How can a small protein grip a surface that is partly oily, partly charged and partly bare backbone? Each kind of surface calls for different chemistry, and a single fold must supply them all. The target here is a HIT family protein from the TACK group of archaea, and the binder is a 63-residue minibinder.

Target sequence: MICPFCKQDFSRELIHEGDYWRVTLHENQYYLGRCMIILKRHLEDPIQLSRVEVEELINLTIKYVKVLREMFNPNLFNYAMLGNIVRHVHLHIIPRYSSERTYNGLKFIDENWGKHYYPYPEFKIPEESFRKLRDEIKIYWNRVE

Starting binder: DYDEYPYLYFERVGEDGITVEIYYDPDTNTVSYEANSNSEEVIEFVRLMAEWLLAVVEAEQEQ

Predicted structure:
């Protein structure tokens, strides 16, 4: 089986390259600021994560949450570590919003507020807006301790 | 008292079909879990992920 995450070039989505994980902006921005934190080595079973890998995941998650708070002030976050479709350990950070946000002239409305985050529609923003969002997250990322 | 409070779902890939669900109770600030295995490997994983969840939730609530 060919793992898409093992062969993917993440340069377009990349926010931060850690020792064990990559923080990447999600292509679907229905939830403004949604990201994936993707394990660098190929591992299908999260039970096999090492302590140092989990410790880094803690620090990356906390840092990303702080960044999104400063930028967009989400009301809460959902977290999902799923592997049924892409069998490669990764964590979704899914910010949730009780009211509209505006970014780069685009409106973001969490119509699932009060419910589970899934299902959600396809929501691709213009490439210029995606790159601006990624780059601004990187700026905040580099400022937050 | 939030119905949409984050919880974490893990599904182990493989033949054994082991599942782990980890929950956070904001009323008691505690983590609980449900798993269909009690092996040491699963218990250690739950412990590590509970550490992750408690740290993340604490950071979420700092304002």
């Amino acid at each position: 089986m060919i793992c898409p995450f093992c062969k993917q070039d993440f340069s377009r989505e990349l926010i931060h390259e850690g020792d064990y994980w990559r923080v990447t902006l999600h292509e679907n921005q229905y939830y403004l600021g949604r990201c994936m934190i993707i394990l660098k080595r190929h591992l299908e079973d999260p039970i096999q994560l090492s302590r140092v890998e989990v410790e880094e995941l803690i620090n990356l998650t906390i840092k990303y949450v702080k960044v999104l708070r400063e930028m967009f002030n989400p009301n809460l976050f959902n977290y999902a570590m799923l592997g049924n479709i892409v069998r490669h350990v990764h964590l979704h950070i899914i910010p949730r919003y009780s009211s509209e946000r505006t970014y780069n002239g685009l409106k973001f409305i969490d119509e699932n507020w009060g419910k589970h985050y899934y299902p959600y529609p396809e929501f691709k923003i213009p490439e210029e807006s995606f790159r601006k969002l990624r780059d601004e997250i990187k700026i905040y990322w580099n400022r937050v301790e | 008292d939030y119905d949409e409070y984050p919880y974490l779902y893990f599904e182990r890939v493989g033949e054994d079909g082991i599942t782990v669900e980890i929950y956070y109770d904001p009323d008691t600030n505690t983590v609980s879990y449900e798993a269909n295995s009690n092996s040491e490997e699963v218990i250690e994983f739950v412990r590590l992920m509970a550490e992750w969840l408690l740290a993340v939730v604490e950071a979420e609530q700092e304002q």

The binder meets the target with an N-terminal loop, its first strand and a long helix. Every structure and every effect on binding below is a computer prediction, and none is a measurement. Each design mutates the best binder so far, called the incumbent, and is compared with it. Target residues are marked as such, and all others are the binder's.

## Design 1

Problem: Would E4D, E41P, E44L and F45W together be expected to mature affinity?

Solution: No, they are predicted to erode it, and the variant has no reliable pose. In the incumbent, helix residue F45 rests on target P46 and I47, while E41 touches target I47 and hydrogen-bonds to target Q48. E4 and E44 only graze the surface. Proline could disturb the helix and tryptophan could crowd its patch, but the mutations are not tested separately.

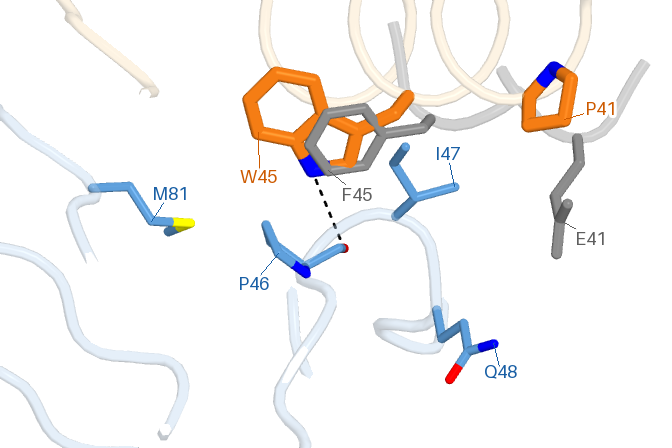
F45W and E41P near target P46, I47 and Q48, with old side chains gray, new ones orange and target residues blue. Only one of the repeated predictions is pictured each time, with dashes for its possible hydrogen bonds; the description keeps to bonds found in a majority of the models.

## Design 2

Problem: Is the binder predicted to be worse than the incumbent after E60D?

Solution: No, it is predicted to bind better, and E60D is kept. Near the helix's end, E60 lies against target F77 and Y79, with hydrogen bonds to target Y79 and R69. The shorter aspartate instead touches target V65 and forms a salt bridge with target R69. Y9 also gains a backbone hydrogen bond to target Y79, and L53 settles against that ring. Moving the acid from aromatic neighbours to a positive partner plausibly explains the gain.

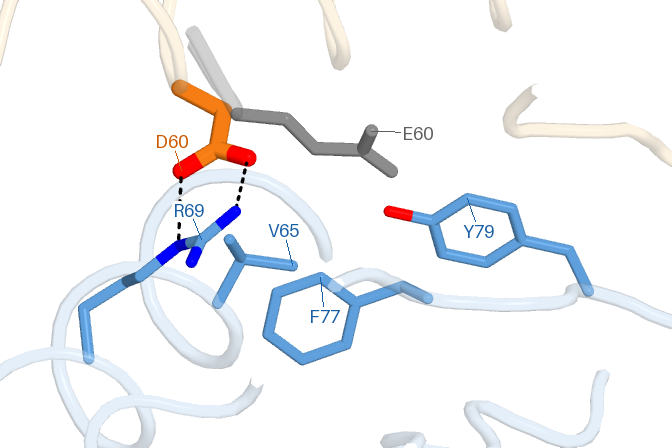
E60D with target V65, R69, F77 and Y79.

## Design 3

Problem: For predicted binding, is the Y5S, Y7Q, G14E, W52I variant an upgrade or a downgrade?

Solution: A large downgrade, with no dependable placement on the target. The incumbent's helix lays W52 against target L57, I58, T61, Y79 and L91, and strand residue Y7 contacts target N78, Y79 and H116. Loop residues Y5 and G14 contribute little directly. Removing two well-connected rings may be the cost, though neither is isolated.

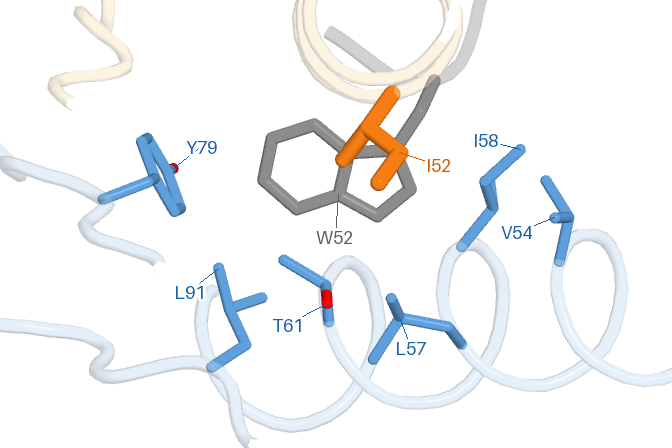
W52I among target L57, I58, T61, Y79 and L91.

## Design 4

Problem: Could A59F weaken the modelled interaction?

Solution: Yes, it is predicted to weaken it greatly. Helix residue A59 sits against target I62. Phenylalanine reaches target V65 and K66 as well, but D60 loses target V65 and D3 loses target G114. The ring probably disturbs a close fit, so touching more residues brings no benefit.

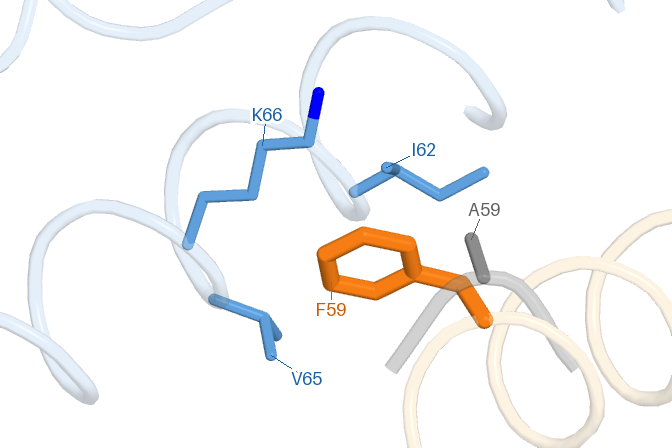
A59F beside target I62, V65 and K66.

## Design 5

Problem: Does the L48M variant show enhanced predicted affinity over the incumbent?

Solution: No, it is comparable, and leucine stays. Both side chains reach from the helix to target V54. They are similar in size and nonpolar, which seems enough for this contact.

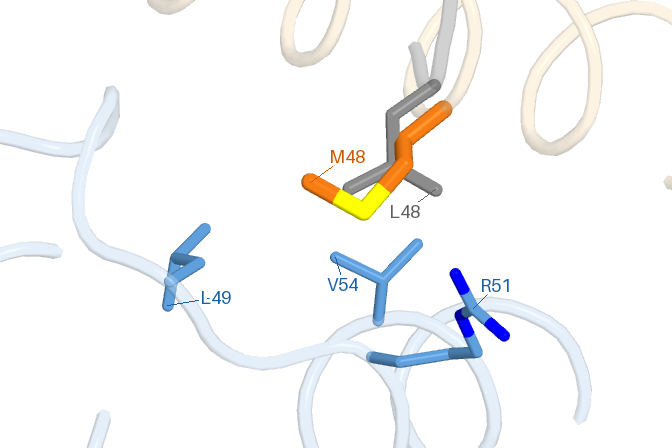
L48M near target R51 and V54.

## Design 6

Problem: Do Y2N, Y9F, L48W and L53F hurt predicted binding?

Solution: Yes, badly. N2 gives up the loop's contact with target H116. F9 keeps its backbone bond to target M81 but loses the one to target Y79, and Y7 loses its own bond there. On the helix, W48 spreads from target V54 to target S50 and R51, while F53 stays on target Y79. Frayed strand pairing may matter, but no single mutation can be blamed.

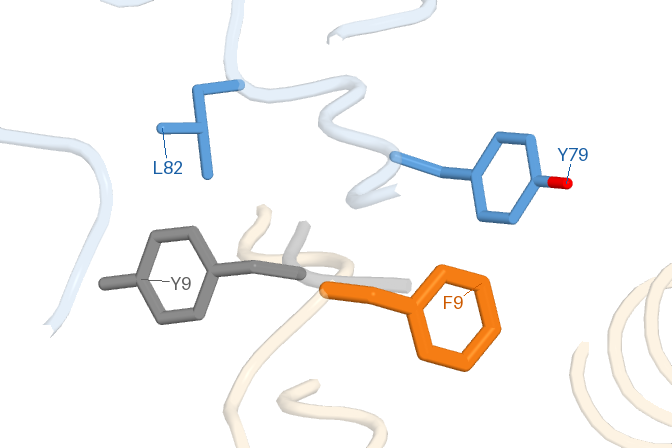
Y9F beside target Y79 and L82.

## Design 7

Problem: Would E51V count as an affinity-maturing mutation in the predictions?

Solution: No, it erodes predicted affinity. Helix residue E51 forms a salt bridge with target R51, whereas valine only brushes target I58. E44 takes over the arginine, but Y2, D3 and Y7 each lose a contact. The replacement bridge apparently does not make up for the original.

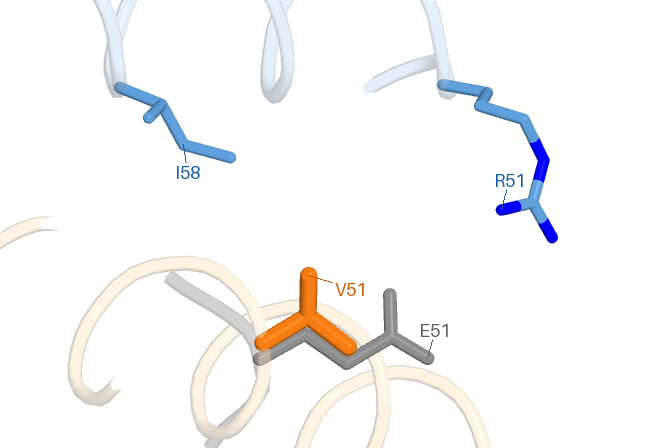
E51V with target R51 and I58.

## Design 8

Problem: After F10E, is this expected to be a worse binder than the incumbent?

Solution: Yes, it is predicted to bind worse. Strand residue F10 leans on target P46. Glutamate instead hydrogen-bonds to target H116 and Y117 and pairs its backbone with target M81. The backbone bond to target Y79 passes from Y7 to L8, suggesting that the strand slips. New polar bonds seem a poor trade for the nonpolar fit.

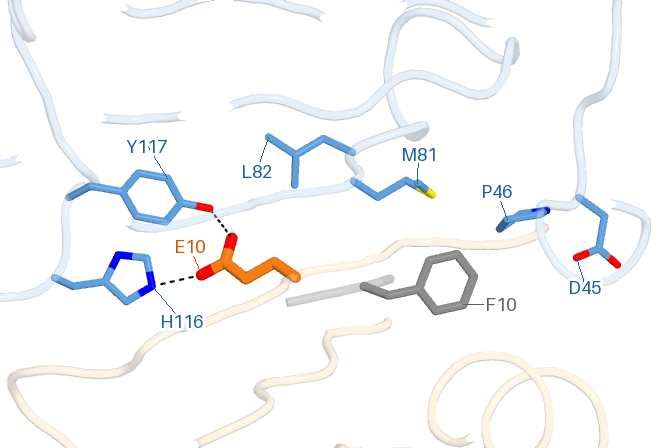
F10E with target P46, M81, H116 and Y117.

## Design 9

Problem: Is the D3T, L8K, F10Y, D60E variant a predicted upgrade or downgrade?

Solution: A steep downgrade. T3 lets go of target G114, and K8 barely reaches the target Y79 ring that L8 covers. Y10 keeps target P46 and adds target M81. E60 returns to the target's aromatic residues, giving up the salt bridge, while Y7 and Y9 lose their backbone bonds to target Y79. Undoing E60D probably contributes, though the other mutations may too.

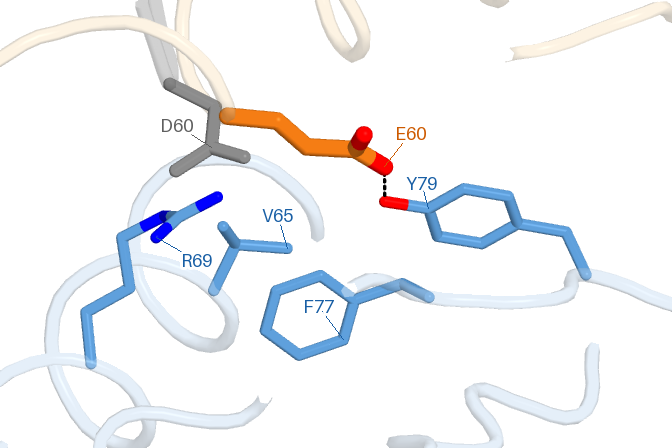
D60E with target V65, R69, F77 and Y79.

## Design 10

Problem: Could L8M, F10M, A55G and V56I weaken the predicted interaction?

Solution: Yes, severely, and no credible complex emerges. In the incumbent, L8 covers target Y79 and A80, F10 meets target P46, V56 meets target T61, and A55 skims target I58 and I62. Glycine may loosen the helix and flexible methionines may define the strand's fit less well, but both explanations are tentative.

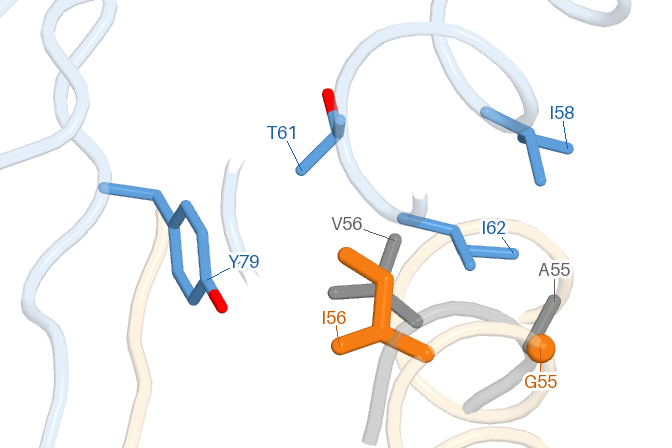
V56I and A55G near target I58, T61, I62 and Y79.

## Design 11

Problem: Is computed affinity enhanced in the F45N variant?

Solution: No, it is sharply diminished, and the binder's placement becomes uncertain. F45 covers target P46 and I47, and a small polar amide is a poor substitute on these hydrocarbon side chains. With only one mutation involved, this points to F45 as an anchor, perhaps for the binder's own fold as well.

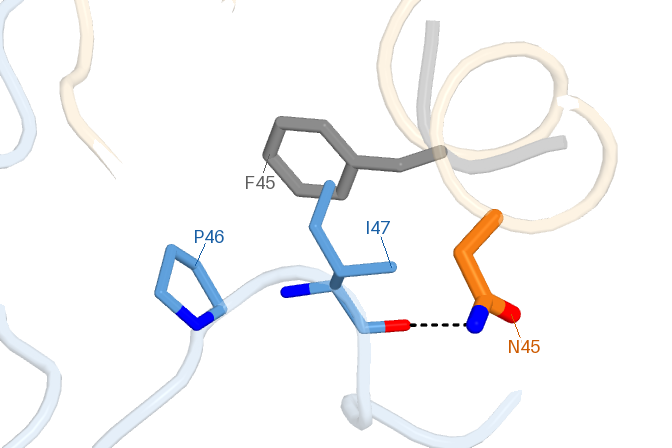
F45N beside target P46 and I47.

## Design 12

Problem: Are Y5H, E11Q, L48I and A59V expected to hurt binding?

Solution: Yes, the predicted loss is large, and no trustworthy pose results. In the incumbent, Y5 and E11 touch the target only lightly, while L48 and A59 meet target V54 and I62. Isoleucine and valine branch close to the backbone and may sit awkwardly in this helix, but the cause remains unresolved.

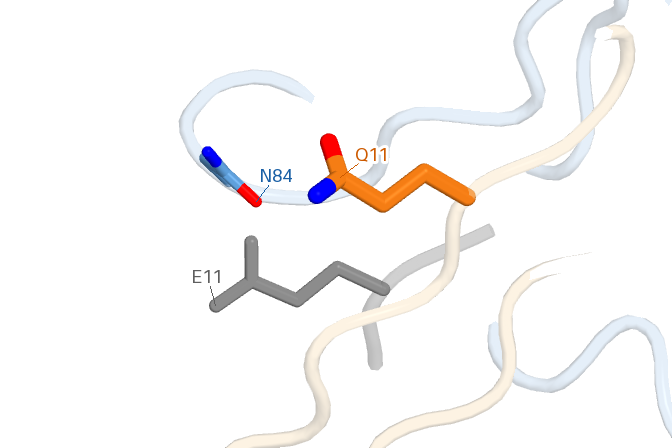
E11Q near target N84, with the variant laid onto the earlier design's pose.

## Design 13

Problem: Would R12I be expected to mature affinity?

Solution: No, predicted affinity falls. Strand residue R12 forms a salt bridge with target D45. Isoleucine exchanges it for contact with target P46 and I47, and V13 picks up target R87. In this incumbent, the charge pair appears to be worth more than the added nonpolar contact.

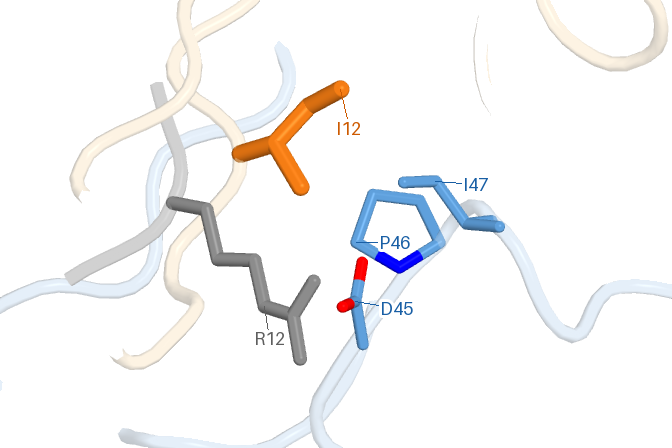
R12I with target D45, P46 and I47.

## Design 14

Problem: Does D3L leave a worse binder than the incumbent, as modelled?

Solution: No, it is predicted to bind better, and D3L carries forward alongside E60D. In the N-terminal loop, D3 lies against target G114, while leucine lies against target H116. A nonpolar side chain can plausibly cover the histidine ring without the cost of pulling a charge out of water.

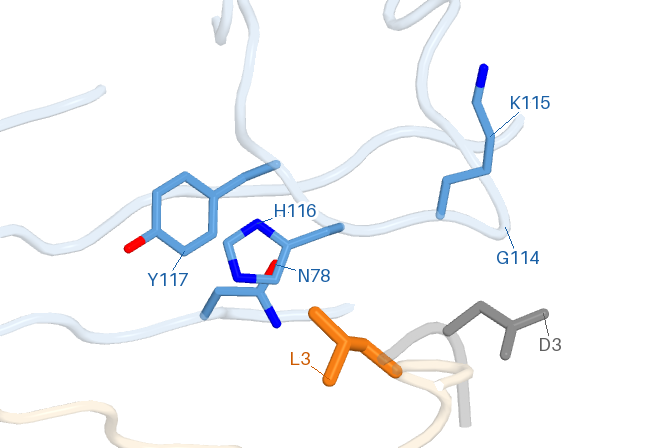
D3L near target G114 and H116.

## Design 15

Problem: Do F10V, R47I, L48D and A55F amount to an upgrade or a downgrade in predicted binding?

Solution: A downgrade. F10 now spans target P46, I47 and M81, and valine retains only the methionine. D48 abandons target V54, and E51 loses its salt bridge. F55 gains firmer contact with target I58, while binder position 47 stays off the interface. The lost nonpolar cover and charge pair may together outweigh the gains.

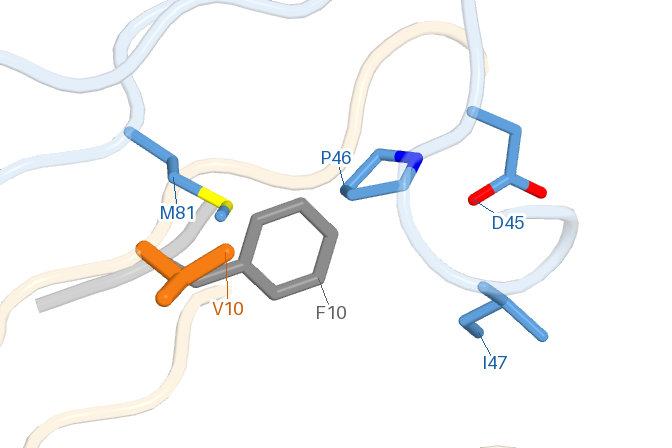
F10V with target P46, I47 and M81.

## Design 16

Problem: Could Y2I, F10L, E11I and E51P weaken the computed interaction?

Solution: Yes, they likely weaken it, and the binder shifts. L10 leaves target P46, I47 and M81 and only grazes target Y79 and A80. I11 pairs its backbone with target Y79, while Y7 and L8 lose that residue. P51 removes the salt bridge to target R51 and may kink the helix. Position 2 remains marginal. Which mutation drives the shift is unclear.

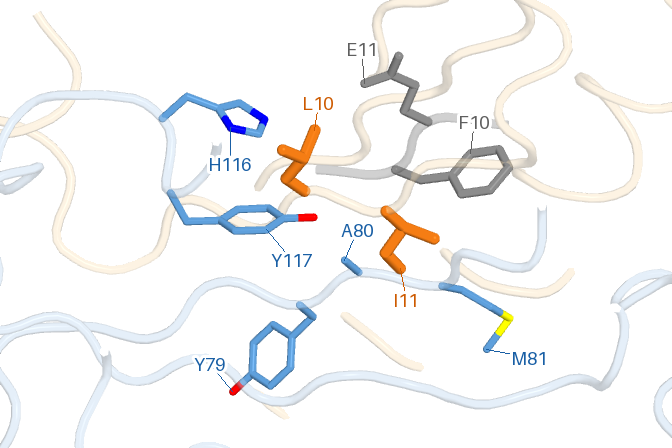
F10L and E11I near target Y79, A80 and M81, with the old binder laid onto the new pose.

## Design 17

Problem: Does W52F enhance predicted affinity over the incumbent?

Solution: No, affinity is predicted to be comparable, so tryptophan stays. Phenylalanine reaches the same target residues, L57, I58, T61, Y79 and L91, but cannot make tryptophan's hydrogen bond to target T61. Aromatic packing seems to matter more here than that bond.

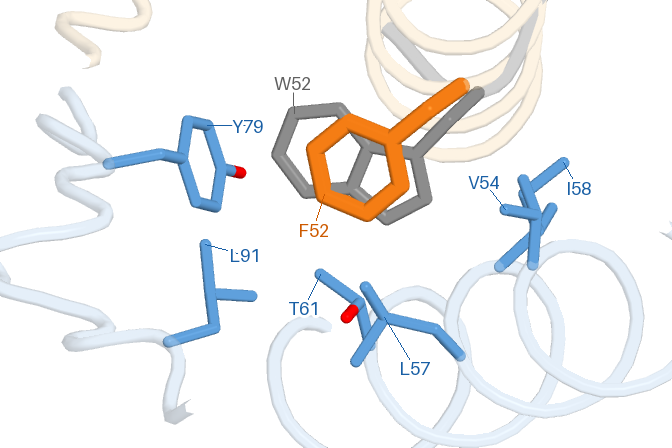
W52F among target L57, I58, T61, Y79 and L91.

## Design 18

Problem: Do E41K, W52F, A55K and Q61K hurt modelled binding?

Solution: No, they help, and all four helix mutations are kept. K41 holds target I47 but drops the hydrogen bond to target Q48. F52 retains its pocket contacts except target T61's hydrogen bond and target Y79. K55 lies on target I58, despite the like charge of target R51 nearby, and K61 makes no lasting contact. On the strand, E11 gains bonds to target M81 and N84, while F10 loses target I47 and R12 leaves target D45. These mixed changes do not clearly explain the gain, and W52F alone is neutral.

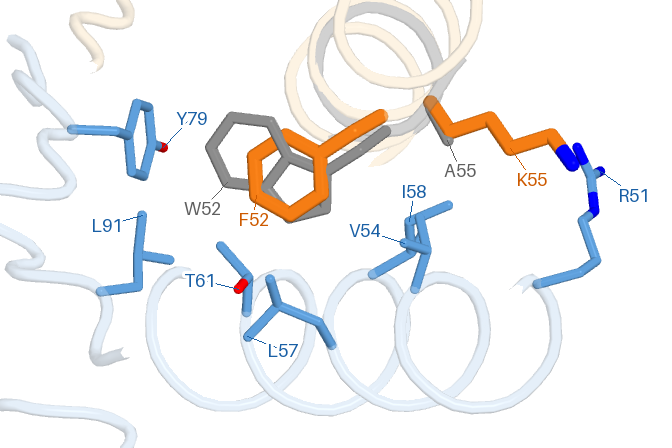
W52F and A55K near target R51, L57, I58, T61 and L91.

## Design 19

Problem: Would F10I be considered affinity-maturing, by prediction?

Solution: Yes, predicted affinity rises, and F10I is kept. F10 by now rests only on target M81, whereas isoleucine reaches target P46 too. E11 adds hydrogen bonds to the backbone of target G83 and N84, and M49 meets target M81. Isoleucine suits strands, and its particular shape may seat this one more snugly. Valine and leucine appear only in losing combinations, so the benefit may not extend to them.

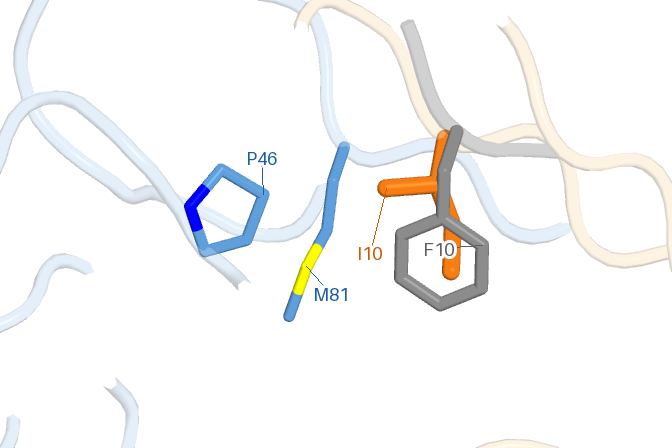
F10I against target P46 and M81.

## What the target wants

The best binder overall is design 19, which carries D3L, F10I, E41K, W52F, A55K, E60D and Q61K. It is predicted to bind far better than the starting binder, with a confidently modelled interface.

Final binder: DYLEYPYLYIERVGEDGITVEIYYDPDTNTVSYEANSNSEKVIEFVRLMAEFLLKVVEADKEQ

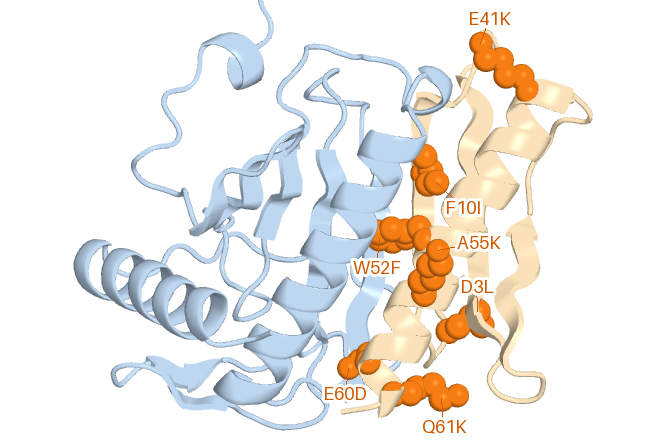
The whole final complex, with the target pale blue, the binder pale orange and side chains that differ from the start as orange spheres.

The predictions favor a binder strand whose backbone pairs with target Y79 and M81 through positions 7, 9 and 11. Position 10 does best with isoleucine against target P46 and M81, and loop position 3 prefers leucine to aspartate.

On the helix, they favor F45 over target P46 and I47, leucine or methionine at 48 against target V54, and an aromatic residue at 52 among target L57, I58, T61 and L91. Alanine suits position 59, beside target I62. The acids E51 and D60 should face target R51 and R69, respectively. R12 beats isoleucine while it pairs with target D45, although the best design does without that bridge.

The predictions argue against asparagine at 45, glutamate at 10, a bulky ring at 59 and removal of the acid at 51. Extra contacts are a poor guide when they come with disturbed strand pairing or a lost salt bridge.